How does a protein grip a surface that offers a strand to pair with, a few nonpolar side chains to cover, and a scatter of charges of both signs? Any polar group buried there gives up its water and needs a partner in return. That is the problem posed by this site on a bacterial DUF5619 domain-containing protein, and our binder is a nanobody.

The target sequence: METCVPLRRDMLVNPVDIRVDDPSLDFAAAKKIADEAARRISPDATLLAWFDRKEGAFSPVWGCSGRAKPSWLVYAESRGGNIVIDINDEAYVFVYLG

The starting nanobody: QVQLQESGGGLVQPGGSLRLSCAASGDNFVDFSHGWYRQAPGHQRELVAVKFSDSVELYTESVKGRFTISRDNARKMVYLQMNSLKPEDTAVYYCNALRREPRLGLTVEYDYWGQGTQVTVSS

Backbone model:
Amino acid sequence: METCVPLRRDMLVNPVDIRVDDPSLDFAAAKKIADEAARRISPDATLLAWFDRKEGAFSPVWGCSGRAKPSWLVYAESRGGNIVIDINDEAYVFVYLG
Amino acid sequence: QVQLQESGGGLVQPGGSLRLSCAASGDNFVDFSHGWYRQAPGHQRELVAVKFSDSVELYTESVKGRFTISRDNARKMVYLQMNSLKPEDTAVYYCNALRREPRLGLTVEYDYWGQGTQVTVSS
Repeated sequence: METCVPLRRDMLVNPVDIRVDDPSLDFAAAKKIADEAARRISPDATLLAWFDRKEGAFSPVWGCSGRAKPSWLVYAESRGGNIVIDINDEAYVFVYLG
Repeated sequence: QVQLQESGGGLVQPGGSLRLSCAASGDNFVDFSHGWYRQAPGHQRELVAVKFSDSVELYTESVKGRFTISRDNARKMVYLQMNSLKPEDTAVYYCNALRREPRLGLTVEYDYWGQGTQVTVSS
């Protein structure tokens, strides 16, 4: 029986760090901020994957197959994801193709 | 219409500090997010830091912990405090102001740039 690999910062490649000083931050607000940041790096940035630690939610949803990284992160990297937005020390992570 | 003017660049030794300033003209200063970009010769312009609001700011990995972006809304000033400077920080630094607003199912983008200020870090 395998469990999902929890996200660690050292799994992220060249993350762009965002600090949001707002204790009421939710996914919708985090995504809006991440989208803005990604477009400042690449105007054509396309969202590939995301992670929400508070809700324990992520996309895309694949099974946990004993991989060294979370399945959503493996997916994003396999699709060429090259923009990693890290909000509040992995509270929210967004990966874009830019 | 917004005009941006950077100042505060110069020559500094490694480990030194500089504070860049960007004076903004025009209306709606607080409606813009403000960023600093830099460009070294032979390289693409790269993002350094962004002040999205008084409570939201972004730093790239190479400057995190060394640079601090801030702004003074009353004076329409944007600042970049650069500490622990390294030779790889040598570049022309540009102030940027960006505002997006929806219009009839489209998004209009207002994107303004300053002329740049040279920062040189040499041993």

No binder discussed here has been made or assayed; all structures and binding effects are predictions. Residues are numbered sequentially along each chain, without an antibody numbering scheme.

At the start, the binder's CDR2 runs along the target's strand, with backbone hydrogen bonds from S55, E57 and Y59 to target D21, R19 and D17. Other binder side chains, from all three CDRs and the framework, meet a target helix that carries E36, A37, R39 and R40. Each variant is compared with the parent, meaning the best design so far, and a substitution is carried forward only if it improves on that parent.

We begin with L98Y in CDR3, where the leucine rests against target R40. Once L98Y is in the sequence, predicted affinity is lower. The variant has no reliable docked arrangement, so we cannot read its contacts, but the aromatic ring may be too bulky for this spot.

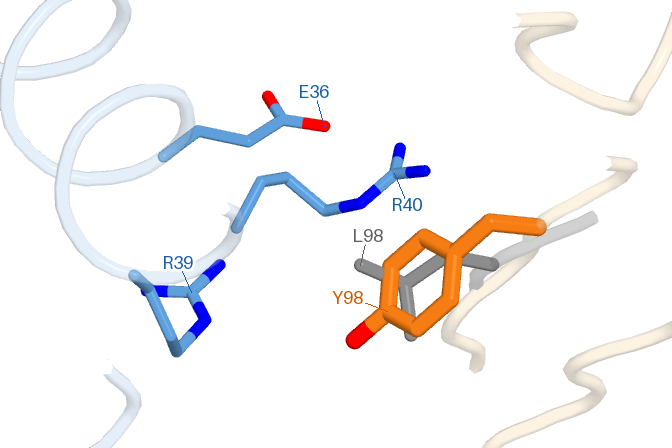
L98Y near target E36, R39 and R40, with the old side chain in gray, the new one in orange and target residues in blue. Only one of the repeated predictions is pictured each time, with dashes for its possible hydrogen bonds; the text follows the consensus of the predictions, so the two can differ.

F52N replaces a CDR2 phenylalanine that lies across target E36, A37 and R40. If F52N is introduced, the computed verdict for binding is severe impairment. The model cannot place this variant with confidence. Asparagine may be too short either to cover the helix or to reach hydrogen-bonding partners on it.

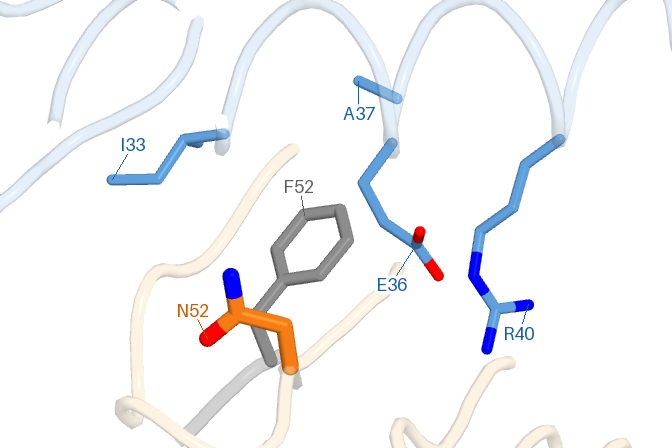
F52N, with the variant laid onto the parent's pose, beside target I33, E36, A37 and R40.

Binder S55 touches target D21 and shares a backbone hydrogen bond with it. If S55W were made, binding is predicted to be badly compromised. No dependable complex emerges. Tryptophan still has the backbone atoms for that bond, so the trouble probably lies in accommodating its large, rigid rings.

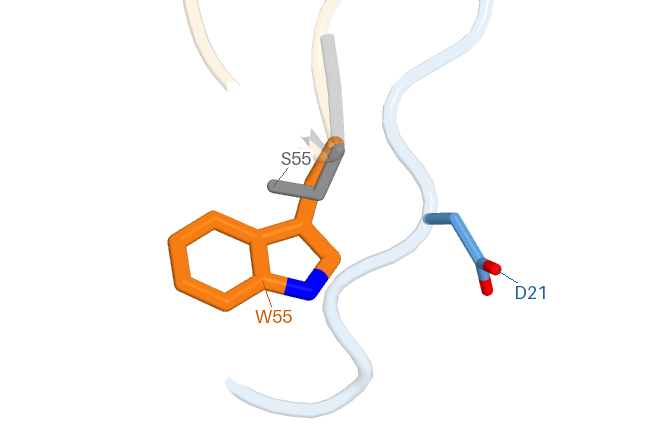
S55W beside target D21.

H34D changes a CDR1 histidine that only grazes target R40. Note that H34D is expected to weaken the complex greatly. The binding mode becomes uncertain, and so slight an original contact does not explain the loss. The histidine may help support the nanobody's own structure.

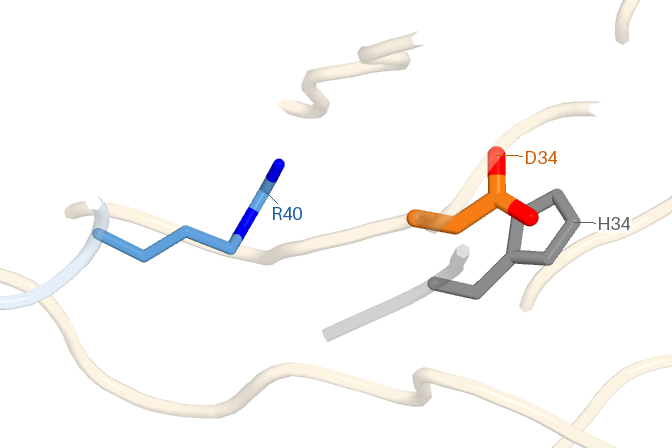
H34D and target R40.

L98D puts a carboxylate in place of the leucine that leans on target R40. Once L98D is in the sequence, modelled affinity is higher, and this variant becomes the parent. The aspartate still packs against R40, although binder Y37 loses its hydrogen bond to that arginine. The likely gain is electrostatic, since a compact negative group now sits by a positive one.

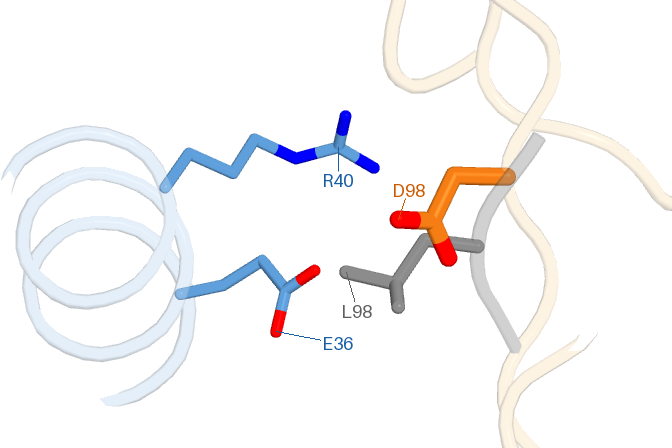
L98D with target E36 and R40.

D98S exchanges that aspartate, and its contact with target R40, for a small neutral side chain. If D98S is introduced, the predicted verdict is impairment. Serine scarcely reaches the arginine. Taken together, the variants at position 98 suggest that being small and polar is not enough, and that the charge and reach of aspartate matter.

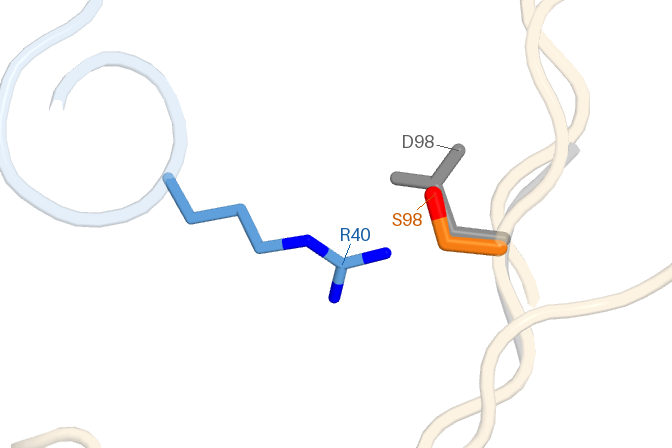
D98S next to target R40.

S33E alters a CDR1 serine that, in the present parent, just brushes target R40. If S33E were made, the model says binding would probably be severely compromised. It finds no convincing way to dock the variant. Glutamate may crowd the site, or be repelled by target E36 and binder D98; a nearby arginine does not guarantee room for another acid.

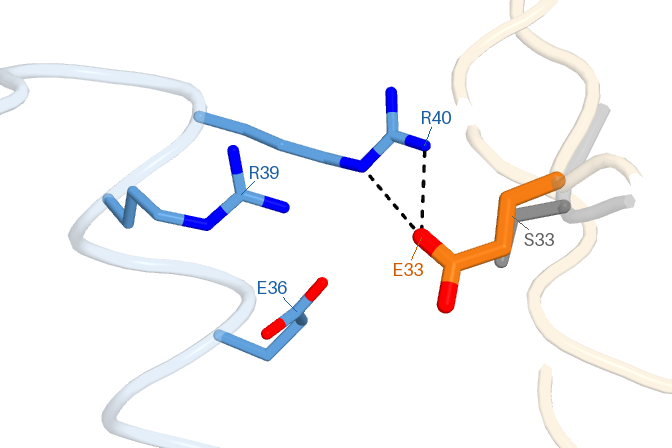
S33E among target E36, R39 and R40.

Now take E57T. The binder's glutamate holds target R19 in two ways, by a backbone hydrogen bond and by a salt bridge. E57T is expected to strengthen the complex, and it joins L98D in the parent. The backbone bond remains while the salt bridge disappears, so the contacts alone do not account for the gain. One plausible reason is that threonine, being β-branched, favors the extended backbone needed for strand pairing, whereas an exposed salt bridge is often worth little.

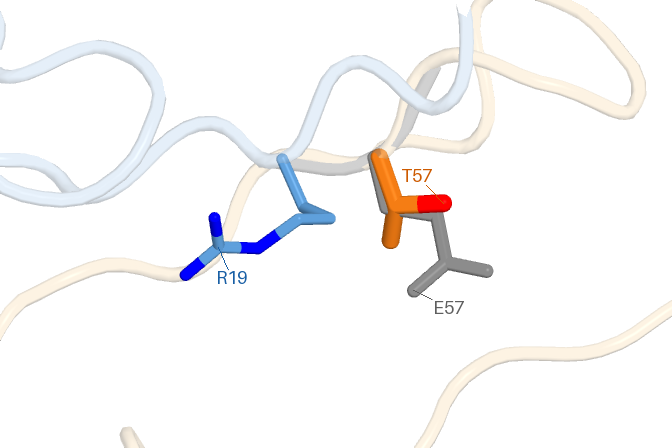
E57T opposite target R19.

F52Q swaps the phenylalanine covering target E36, A37 and R40 for glutamine. Once F52Q is in the sequence, computed affinity is higher, and we carry it forward too. Glutamine packs against E36 and R40, and forms hydrogen bonds to both R40 and the backbone of A37. Around it, binder L47 gains packing against R40 and binder D98 loses it. Glutamine has the same amide as asparagine but one more methylene, so reach probably separates the two, though they were tried in different parents.

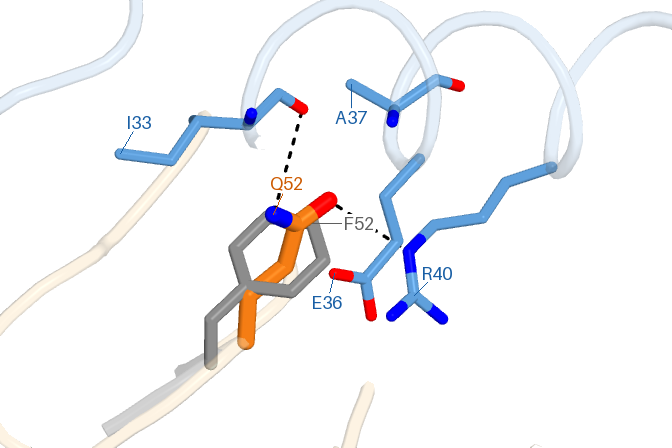
F52Q against target I33, E36, A37 and R40.

R100K concerns a CDR3 arginine that lies against target R39, positive beside positive. If R100K is introduced, the predicted verdict is essentially no change, so the parent keeps its arginine. Lysine loses the packing but leaves the like charges close together. That packing apparently contributes little, and we learn nothing here about removing the charge.

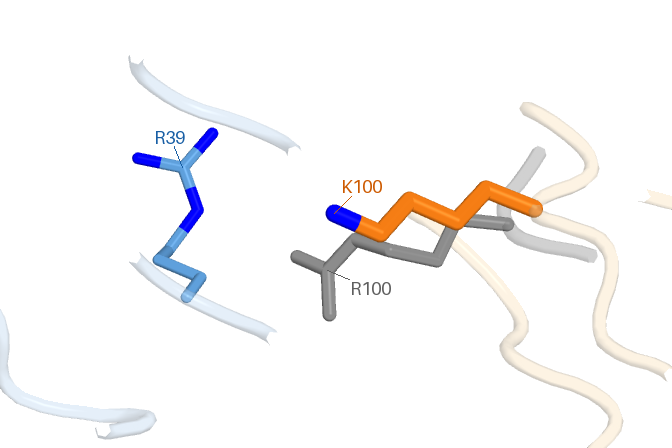
R100K beside target R39.

V50I adds one methyl group to a CDR2 valine in contact with target R40. If V50I were made, binding would probably be heavily compromised, according to the prediction. Isoleucine still touches R40, but its neighbors change partners. Binder Y37 and N96 gain hydrogen bonds to R40, and D98 packs against it again. Meanwhile, binder S33 loses its hydrogen bond to R40, L47 its packing there, and Q52 its bond to the target A37 backbone. The extra bulk seems to disturb a close fit around the arginine, and the new contacts do not compensate.

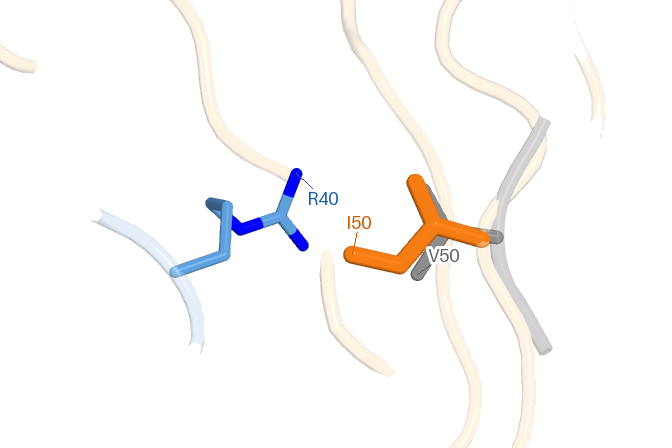
V50I and target R40.

Binder V56 nestles against target V20 and I33, between strand and helix, and the next substitution is V56Y. Note that V56Y is expected to weaken the complex sharply. No trustworthy pose is obtained. A nonpolar niche that suits valine probably cannot take a long ring tipped with a hydroxyl.

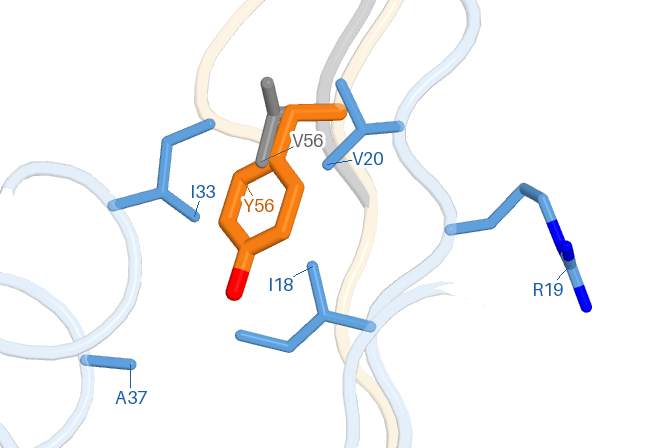
V56Y, with the variant laid onto the parent's pose, near target I18, R19, V20, I33 and A37.

L58T shortens a binder leucine that contacts target V16, I18 and A37. Once L58T is in the sequence, predicted affinity is much lower. Threonine keeps only the contact with I18. Binder L47 and Q52 also stop packing against target R40, and Q52 loses its bond to the A37 backbone. Leucine appears to fill the space between strand and helix, helping seat its neighbors. Compare position 57: whether threonine suits a strand seems to depend on what the side chain must do there.

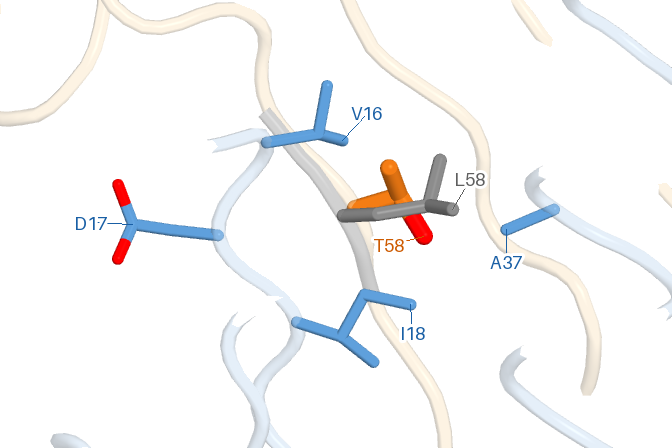
L58T with target V16, D17, I18 and A37.

With S55L we return to the serine that touches target D21 and pairs with its backbone. If S55L is introduced, the modelled verdict is little or no change, and serine stays. Leucine preserves both interactions. This position seems to work mainly through its backbone, tolerating a moderate side chain though not tryptophan.

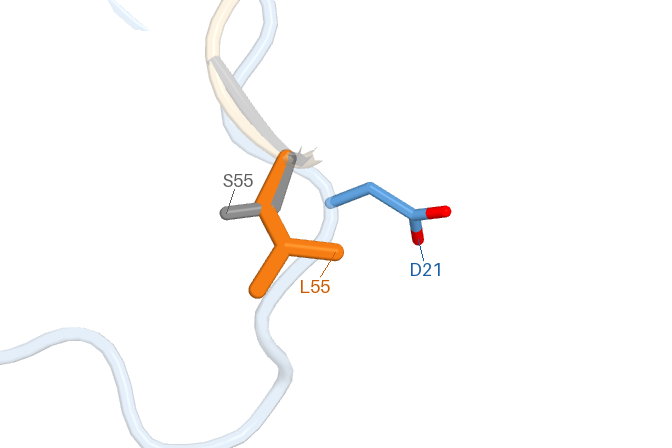
S55L next to target D21.

S33P removes a binder serine that, in the current parent, hydrogen-bonds to target R40. If S33P were made, binding is predicted to be compromised. Proline makes only glancing contact with target E36 and R40. Binder Q52 picks up a hydrogen bond to E36 but gives up its bond to the A37 backbone, and both Q52 and L47 lose their packing on R40. Since glutamate also fares poorly here, the position probably suits a small hydrogen-bonding residue that leaves the backbone unconstrained.

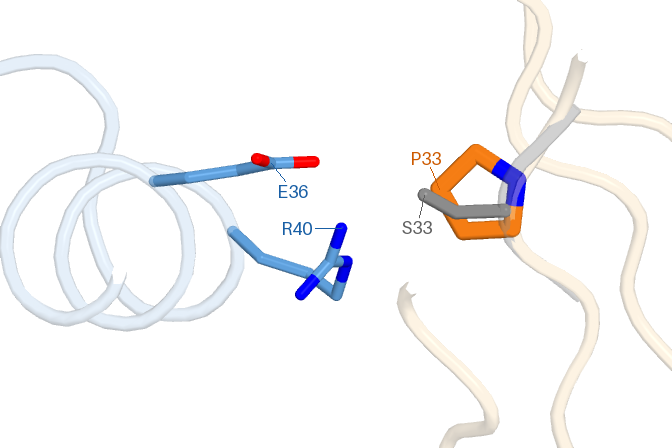
S33P near target E36 and R40.

L58F places an aromatic ring where the binder's leucine meets target V16, I18 and A37. L58F is expected to weaken the complex considerably. The model no longer settles on a credible binding geometry. Set beside L58T, this suggests a space matched to leucine, which threonine underfills and phenylalanine does not fit.

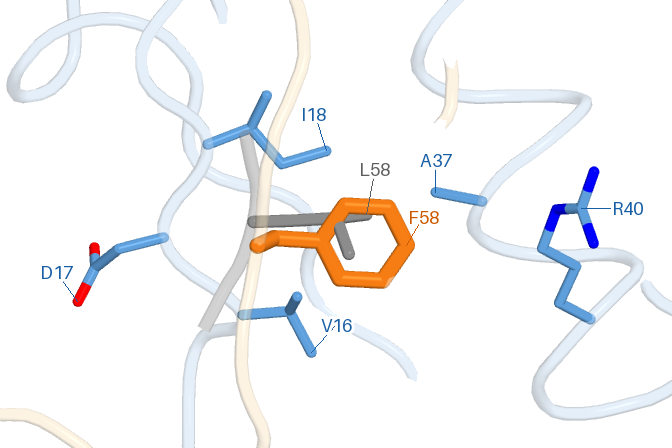
L58F among target V16, D17, I18, A37 and R40.

The best design overall combines L98D, E57T and F52Q. It is predicted to bind far better than the starting nanobody, with a confidently modelled interface in which binder D98 forms a salt bridge to target R40, despite also lying near the like charge of target E36.

Its sequence: QVQLQESGGGLVQPGGSLRLSCAASGDNFVDFSHGWYRQAPGHQRELVAVKQSDSVTLYTESVKGRFTISRDNARKMVYLQMNSLKPEDTAVYYCNADRREPRLGLTVEYDYWGQGTQVTVSS

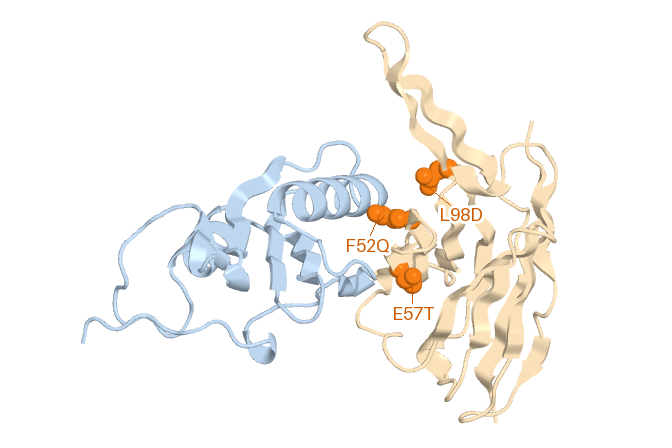
The whole final complex, with the target in pale blue, the binder in pale orange and the side chains that differ from the start as orange spheres.

What, then, does this target want? Along its strand, the predictions favor backbone pairing from binder positions 55, 57 and 59 to target D21, R19 and D17, with threonine preferred over glutamate at 57. Binder K64 adds a salt bridge to D17, although its value is untested. Between strand and helix, they favor aliphatic side chains of the right size, valine at 56 and leucine at 58. Around target R40, they favor a closely fitted set of binder residues: serine at 33 to hydrogen-bond, valine at 50 to pack, glutamine at 52 to reach both the arginine and the helix backbone, and aspartate at 98 to supply the opposite charge.

The predictions allow some freedom, accepting leucine at 55 and lysine at 100. They argue against the bulky aromatics tried at 55, 56, 58 and 98, against even one extra methyl at 50, and against shortening to asparagine at 52, threonine at 58 or serine at 98. They also disfavor proline at 33 and acids at 33 or 34, so negative charge near R40 is favored only when it is well placed.